# An antibody Fv against a Lactobacillaceae minor capsid protein

The starting design is an antibody Fv that sits mostly on loops of a Lactobacillaceae minor capsid protein. All structures and binding effects described here are computed, and none is measured.

Target, possibly a single domain of the protein: MSQVDLDLNVRVADYISANVKLFDTLTLGNDYAPGMSLSYTLQPAGPATRYYDGRRRRSFAFAITAKHPNGIVCINTLSAIMDIMENATPISIKSENGSFKFISAKMTTSPEFLATVQDDDGQDAQKYGVYQGAFSVQVII

Starting design: VH: QVQLQESGPGLVKPSETLSLTCTVSGFSISGHYWHWVRQAPGKGLEWLGVINGNGRADYNTPFTSRLTISVDTSKNQFSLKLSSVTAADTAVYYCARIDHKEPPHWGQGTLVTVSS VL: EIVLTQSPDFQSVTPKEKVTITCRASQSIYKGLHWYQQKPDQSPKLLIKHASKLMSGIPSRFSGSGSGTDFTLTINSLEAEDAATYYCQQYYDPELTFGQGTKLEIK

Modelled complex:
């Protein structure tokens, strides 16, 4: 199995989308479209731990960035994602190609205000609050 | 070009289950919100529920005990089942793609009559 | 649940006159509102998205305004073909709601 075929991020995004009421589609990578958005982006991860049997325990990190006119909606969405992620089990998040076995996840940075932005080309003066939460996922490879 | 088409029986007996399918063409069902909306003769539009491409559904409160919405991504379809129907469920049923990123698209609607 | 209340329910209007239809939301939906036109035996047709953005192919006599809780659809010079029922619809929340409708007839 190729290491470049790690499907963890797709499986995590699908798990969130299946189990949380989202105000917008959760996009892998940066979302530059006008209006509301929810994006899932990779973050730096820590070093791997090697077990005696040759398996590797590895930490992956990601952030969810929420952009919405109502900042409370951002905070509540990120909190609901936290709840689902922290209750996830190996059955909740399964690789479709055998590239990982899920262990656990947690929110590592609570919802944090980043900015107020205006997605406008002169026709839409709507302001949006931007909030972010960060997460850590533990897997065996 | 996105097109949505409702299909299913046009006549359903009281107390039975109304079953409809919306076939989506020209666009993948993944990544969007897919709605069922109905309109009783001479009445307004009534939202029934929504499903996303991952199978998460949310229902209008009066329908939570009787309504199931499901998605089949391999067929690019989503479906509605409404149990224990009465004459009050007679309506034109629409499927629609409605979200904030893309213009809404509506099916043509299909009349379902509940009658003995 | 976000309740949308339209006014009026019904209006009979002389051609060439200005028509105003209002929609009031039970909570702020910012600009998360669409306006639809529906003629008998047809699907709803989107006229205005995002409270004020006129859809391609819709005559310029149609306009929309408002933000927060109070929204207005305006037809500046009514044409006979505008006889229809008009609905507002919020998309601020994926659990959609519609106004009860406003039926316009031509005198």
């Amino acid at each position: 199995m190729s290491q470049v075929d790690l499907d963890l991020n797709v499986r995590v995004a699908d798990y969130i989308s299946a189990n949380v009421k989202l105000f917008d589609t959760l996009t892998l990578g940066n979302d530059y479209a006008p209006g509301m958005s929810l994006s899932y982006t990779l973050q730096p991860a820590g070093p791997a731990t090697r077990y005696y049997d040759g398996r590797r325990r590895r930490s992956f990190a990601f952030a969810i960035t929420a952009k919405h006119p109502n900042g409370i909606v951002c905070i509540n969405t990120l909190s609901a994602i936290m709840d689902i992620m922290e209750n996830a089990t190996p059955i909740s998040i399964k690789s479709e190609n055998g590239s990982f076995k899920f262990i656990s996840a947690k929110m590592t940075t609570s919802p944090e205000f980043l900015a107020t932005v205006q997605d406008d080309d002169g026709q839409d003066a709507q302001k949006y609050g931007v909030y972010q939460g960060a997460f850590s996922v533990q897997v065996i490879i | 070009q996105v097109q949505l088409q409702e299909s299913g029986p046009g006549l359903v007996k009281p107390s039975e289950t109304l079953s409809l399918t919306c076939t989506v063409s020209g666009f993948s069902i993944s990544g969007h919100y897919w709605h069922w909306v109905r309109q009783a003769p001479g009445k307004g539009l009534e939202w029934l529920g929504v499903i996303n491409g991952n199978g998460r559904a949310d229902y209008n409160t009066p329908f939570t005990s009787r309504l199931t919405i499901s998605v089949d991504t391999s067929k690019n379809q989503f479906s509605l089942k409404l149990s224990s129907v009465t004459a009050a469920d007679t309506a034109v049923y629409y499927c629609a793609r409605i979200d904030h990123k893309e213009p809404p698209h509506w099916g043509q609607g299909t009349l379902v009559t509940v009658s003995s | 649940e976000i309740v949308l209340t339209q006014s009026p329910d019904f209006q009979s209007v002389t051609p060439k006159e200005k028509v105003t239809i209002t929609c009031r939301a039970s909570q702020s939906i910012y600009k998360g509102l669409h306006w639809y036109q529906q003629k008998p035996d047809q699907s709803p047709k989107l006229l205005i998205k995002h409270a004020s953005k006129l859809m391609s192919g819709i005559p310029s006599r149609f306009s929309g305004s408002g933000s927060g809780t109070d929204f207005t659809l305006t037809i500046n010079s009514l044409e006979a073909e505008d006889a229809a029922t008009y609905y507002c619809q919020q998309y601020y929340d994926p659990e959609l709601t519609f106004g009860q409708g406003t039926k316009l007839e031509i005198k």

Numbering is sequential along each chain. Binder residues carry VH or VL, and unprefixed residues are the target's.

VH N52, VH N54 and VH R56 cover the stretch from D14 to K21. VH Y33, VH H100 and VH K101 surround D24, with the lysine also reaching D31. VL D93 and VL E95 form salt bridges with K21, while VL Y30 and VL Y92 lie along H68 to N70. Each step mutates the incumbent, the best design so far, and is compared with it.

## CDR-H2, the CDR3 loops and the stretch from D14 to D24

Step 1. If VH N52H and VL L96I are applied, predicted binding goes down. The asparagine's hydrogen bond to the S17 backbone gives way to simple packing, and the bonds from VH N54 to D14 and VH Y33 to the L22 backbone disappear. The larger ring may unsettle its neighbours. VL position 96 stays off the target, and new hydrogen bonds from VL H50 to D119 and Y128 do not compensate.

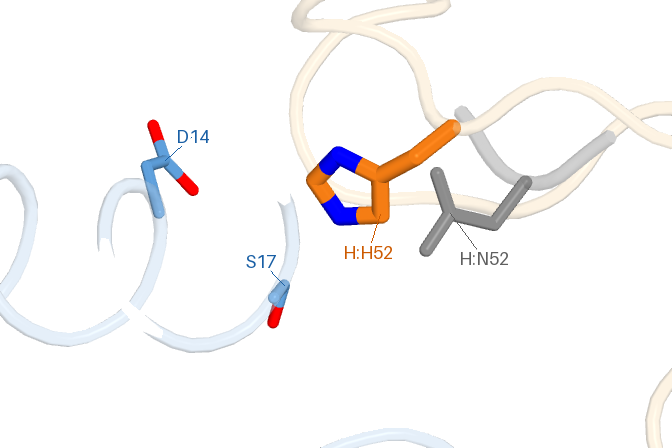
VH N52H beside D14 and S17, with the old side chain gray, the new one orange and target residues blue. Each close-up shows one of several predicted models, with close polar atoms joined by dashes; the text follows the consensus of the predictions, so the two can differ.

Step 2. What VH N54A with VL D93Y does to predicted binding is strengthen it. The alanine gives up the hydrogen bond to D14 but still rests on S17 and A18. The tyrosine trades a salt bridge with K21 for a glancing contact with V73. These contacts do not readily explain the gain, though they suggest the lost polar links are dispensable. Both mutations enter the incumbent.

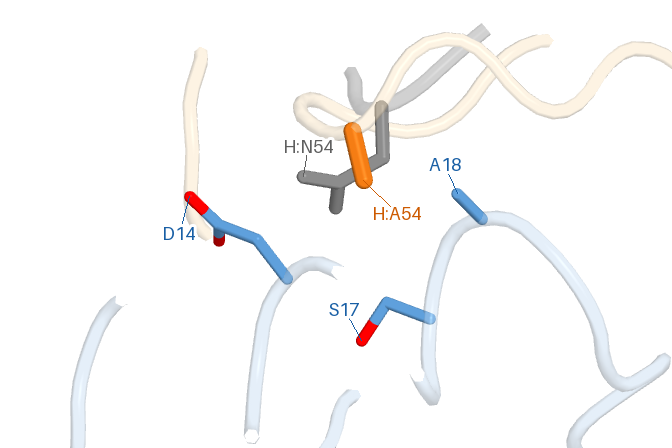
VH N54A beside D14, S17 and A18.

Step 3. The binder is altered by VH R56Y and VL P94V, and its modelled grip loosens. The tyrosine keeps the arginine's contacts with A18, V20 and K21 and adds N19, the valine settles against F23, and VH D58 pairs with K21. However, VH H100 leaves G35 and VL Y30 leaves N70, so the local gains may cost fit elsewhere.

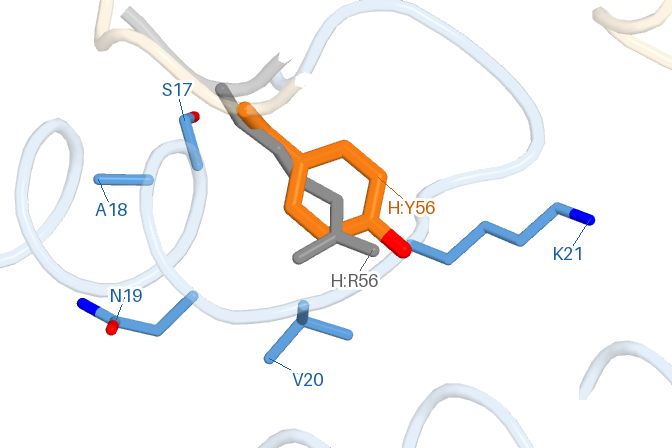
VH R56Y along target residues S17 to K21.

Step 4. Versus the incumbent, VH R56Y with VH H100N is predicted to bind worse. The tyrosine again adds N19. The asparagine stays against D24 and M36 but lacks the histidine's hydrogen bonds to them, and VH Y33 loses its packing against D24. VH R56Y, shared with step 3, is a plausible but unisolated cause.

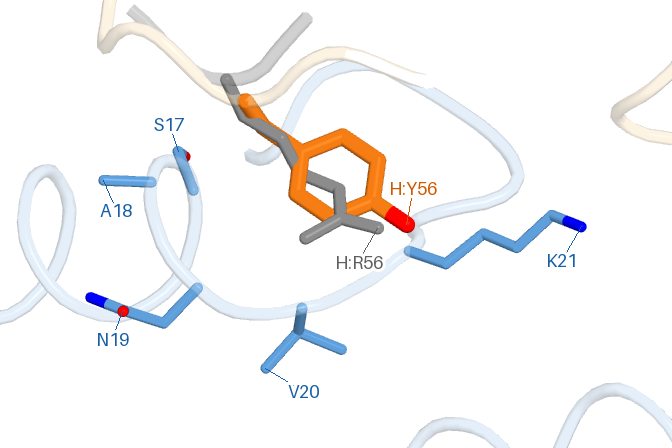
VH R56Y with S17, A18, N19, V20 and K21.

Step 5. VL Y91N and VL Y93F, applied together, yield a far looser binder in the prediction. The original tyrosines only brush M36 and V73 respectively, and the variant cannot be placed reliably, so contacts do not explain the drop. The ring at VL position 91 might help hold its loop in shape.

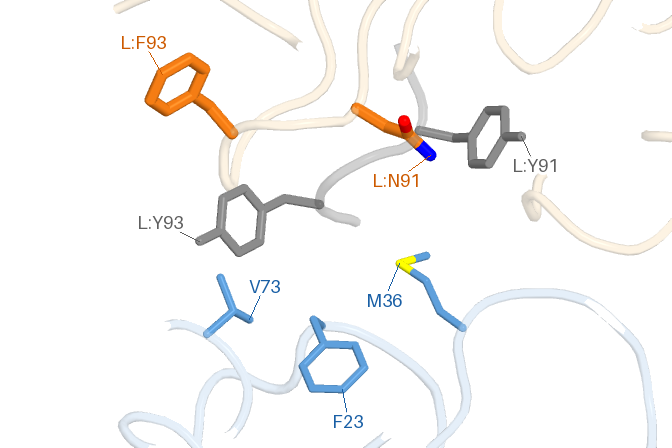
VL Y91N and VL Y93F laid onto the incumbent's pose, near F23, M36 and V73.

Step 6. The variant with VH N52H and VH A54N is expected to bind far less avidly than the incumbent. Histidine again forfeits the bond to the S17 backbone. The restored asparagine bonds to the D14 backbone, but VH G31 loses its bond to T25, and packing of VH Y33 on D24 and VH R56 on V20 lapses. As in step 1, the disturbance reaches CDR-H1, suggesting histidine fits poorly here.

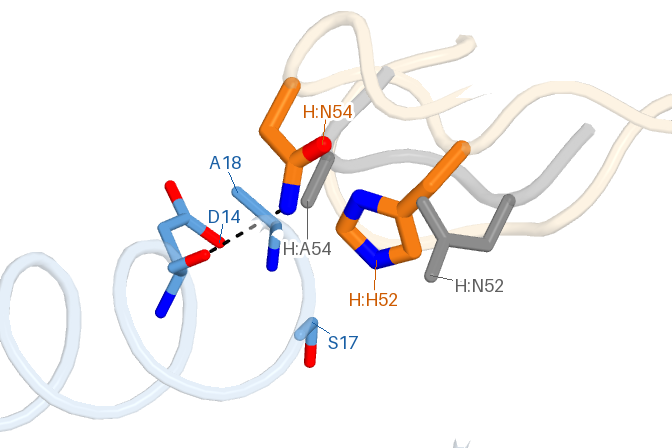
VH N52H and VH A54N beside D14, S17 and A18.

## The VL edge and the centre around D24 and M36

Step 7. If VL S52R and VL P94S are applied, computed binding stays about flat. The arginine turns a hydrogen bond with D124 into a salt bridge, but VL K31 loses D124 and VL K53 loses its pairing with D121, which may cancel the benefit. The new serine only grazes K21 and L22. Neither mutation is kept.

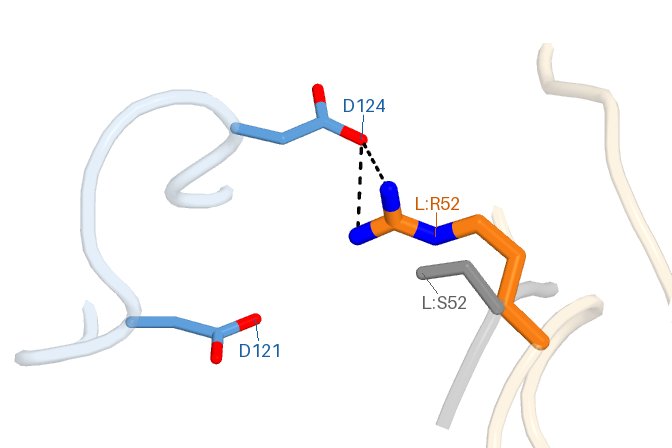
VL S52R near D121 and D124.

Step 8. What VH H100N with VL G32L does to modelled binding is strengthen it. The leucine reaches P69, where glycine has no lasting contact, and plausibly supplies a nonpolar partner for the proline ring. Unlike in step 4, the asparagine retains the hydrogen bonds to D24 and the M36 backbone. Packing also appears between VH K101 and A33, VL K31 and Q126, and VL Y92 and V73. The credit cannot be divided, and both mutations join the incumbent.

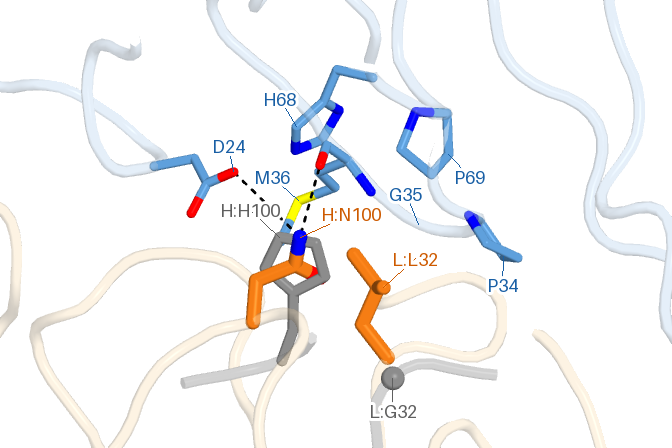
VH H100N and VL G32L with D24, G35, M36, H68 and P69.

Step 9. The binder is altered by VH A54R and VL Y91L, and its predicted grip loosens greatly. The arginine keeps the alanine's contacts and adds a salt bridge to D14. The leucine hardly reaches M36, against which the incumbent's tyrosine now rests, and packing of VH N100 on D24 and VL Y92 on V73 is lost. An outlying charge pair seems unable to offset a looser centre.

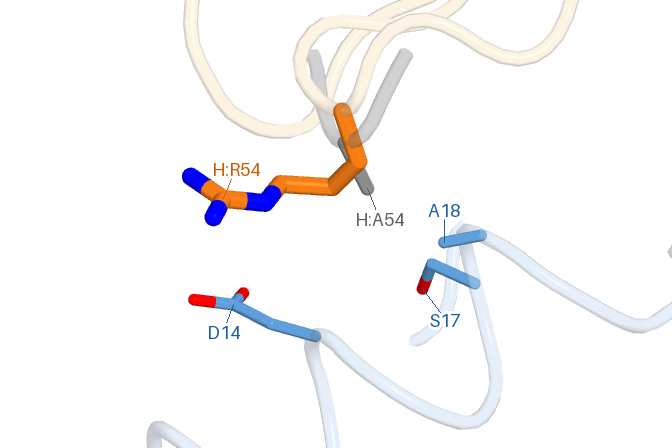
VH A54R beside D14, S17 and A18.

Step 10. Versus the incumbent, VH R56I with VH K101V is computed to bind far worse. No dependable pose emerges. In the incumbent, the arginine lies across A18, V20 and K21, while the lysine pairs with D24 and D31 and bonds to the M36 backbone. Valine offers neither that charge nor that reach, although the shorter isoleucine may also contribute.

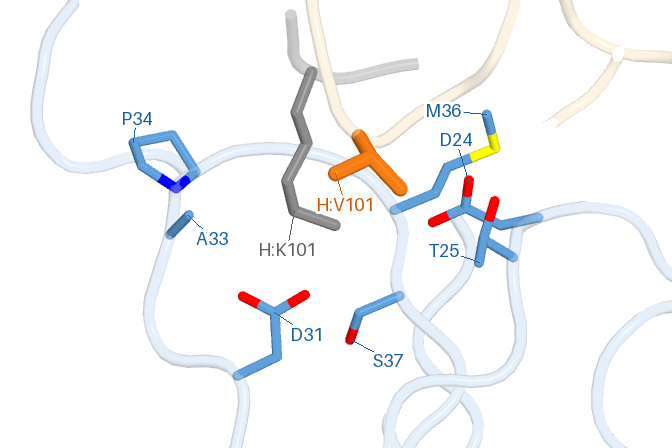
VH K101V laid onto the incumbent's pose, near D24, D31, A33 and M36.

Step 11. VL K31S and VL H50K yield a binder predicted to be roughly equivalent to the incumbent. The serine keeps the backbone hydrogen bond to Q126 but sheds the packing against D124 and Q126. The new lysine pairs with D119 and bonds to Y128, where histidine only skims G35 and D119. Meanwhile VH N100 loses its bond to D24, so gains and losses may balance. The incumbent stays.

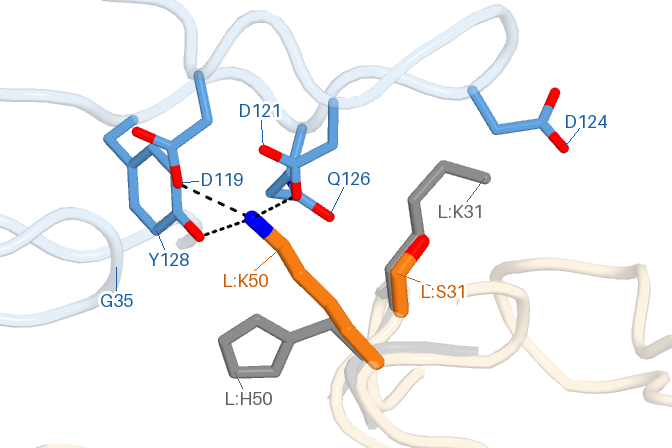
VL K31S and VL H50K with D119, D124, Q126 and Y128.

Step 12. The variant with VH N52D and VH K101L is expected to bind far less avidly than the incumbent. Its placement is too uncertain to read contacts from. Leucine cannot replace the lysine's salt bridges to D24 and D31, and aspartate lacks the amide that probably donates the hydrogen bond to the S17 backbone. Either loss could matter.

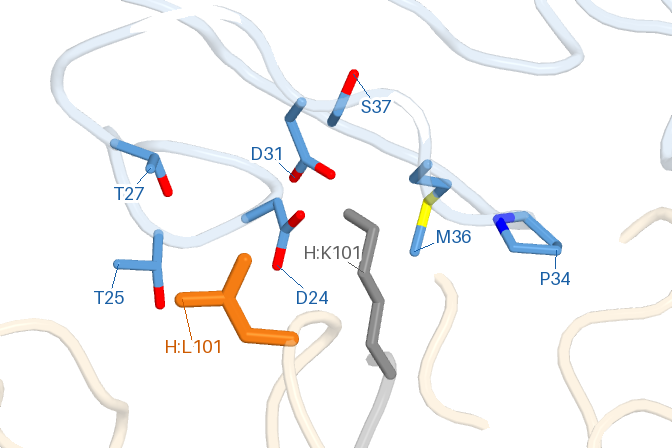
VH K101L laid onto the incumbent's pose, near D24, T25, D31 and M36.

## The H68 to N70 loop and the acidic patches

Step 13. If VH H32T and VL Y30I are applied, predicted binding goes down sharply. Threonine, like the histidine, has only marginal contact with T25. Isoleucine keeps P69 but misses N70, suggesting that the broad tyrosine ring is needed to span both. Packing of VH Y33 on T25, VH N100 on D24 and VL K31 on D124 also disappears.

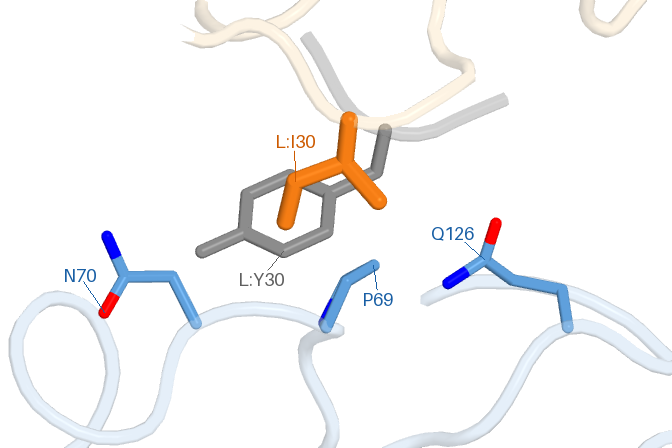
VL Y30I beside P69, N70 and Q126.

Step 14. What VH N100D with VL Y92K does to computed binding is weaken it greatly. The aspartate holds on to M36 but sets a negative charge beside D24, replacing a hydrogen bond with likely repulsion. The lysine abandons the tyrosine's contacts with H68, N70 and V73 and merely grazes M36. VL Y30 and VL L32 also lose N70 and P69 respectively, so both regions suffer.

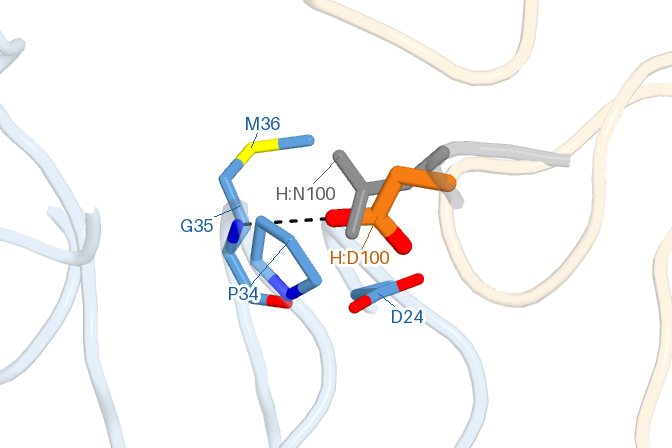
VH N100D with D24, P34, G35 and M36.

Step 15. The binder is altered by VL H50D and VL K53S, and its modelled grip stays about as it was. The histidine's faint contacts with G35 and D119 vanish, and VL position 53 has no persistent partner before or after. Losses elsewhere, including the bond from VH N100 to D24, have little apparent effect. Neither mutation is kept.

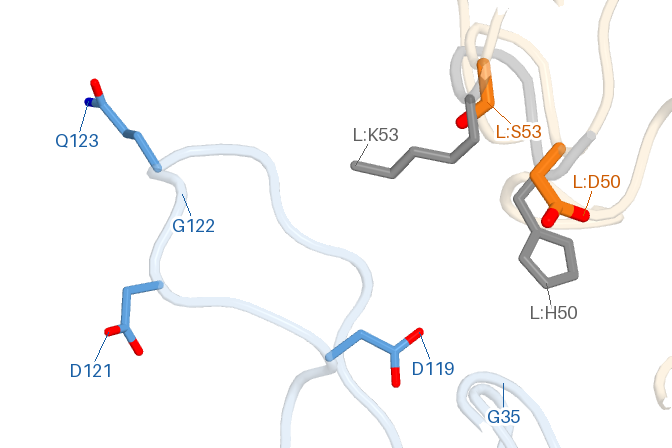
VL H50D and VL K53S near G35, D119 and D121.

## The whole interface

The best design is the incumbent from step 8, carrying VH N54A, VH H100N, VL G32L and VL D93Y. It is predicted to bind far better than the start, with a confidently modelled interface.

Final design: VH: QVQLQESGPGLVKPSETLSLTCTVSGFSISGHYWHWVRQAPGKGLEWLGVINGAGRADYNTPFTSRLTISVDTSKNQFSLKLSSVTAADTAVYYCARIDNKEPPHWGQGTLVTVSS VL: EIVLTQSPDFQSVTPKEKVTITCRASQSIYKLLHWYQQKPDQSPKLLIKHASKLMSGIPSRFSGSGSGTDFTLTINSLEAEDAATYYCQQYYYPELTFGQGTKLEIK

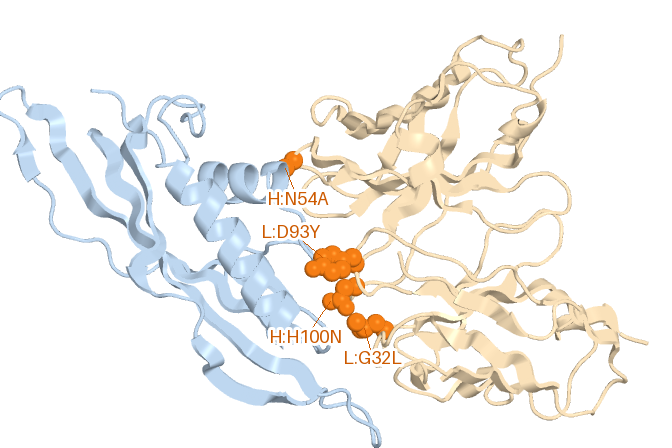
The final complex, with the target pale blue, the binder pale orange and side chains that differ from the start as orange spheres.

Because mutations come in pairs, preferences at single positions are inferences. At the acidic centre, the predictions favor a long positive side chain, VH K101, reaching D24 and D31, supported by neutral hydrogen bonding from VH N100 and VH Y33. Along S17 to K21, they favor the compact amide of VH N52, a small VH A54 and the long VH R56.

On VL, they favor aromatic and nonpolar cover: VL Y30, VL L32 and VL Y92 over H68 to N70, VL Y91 on M36, and VL Y93 against K21, F23 and V73. VL E95, never varied, retains its salt bridge to K21.

They disfavor an acid beside D24, an aliphatic replacement for VH K101, bulky rings at VH positions 52 and 56, and removal of the contacting VL tyrosines. Variants that add salt bridges at the rim, to D14, D119 or D124, show no predicted gain.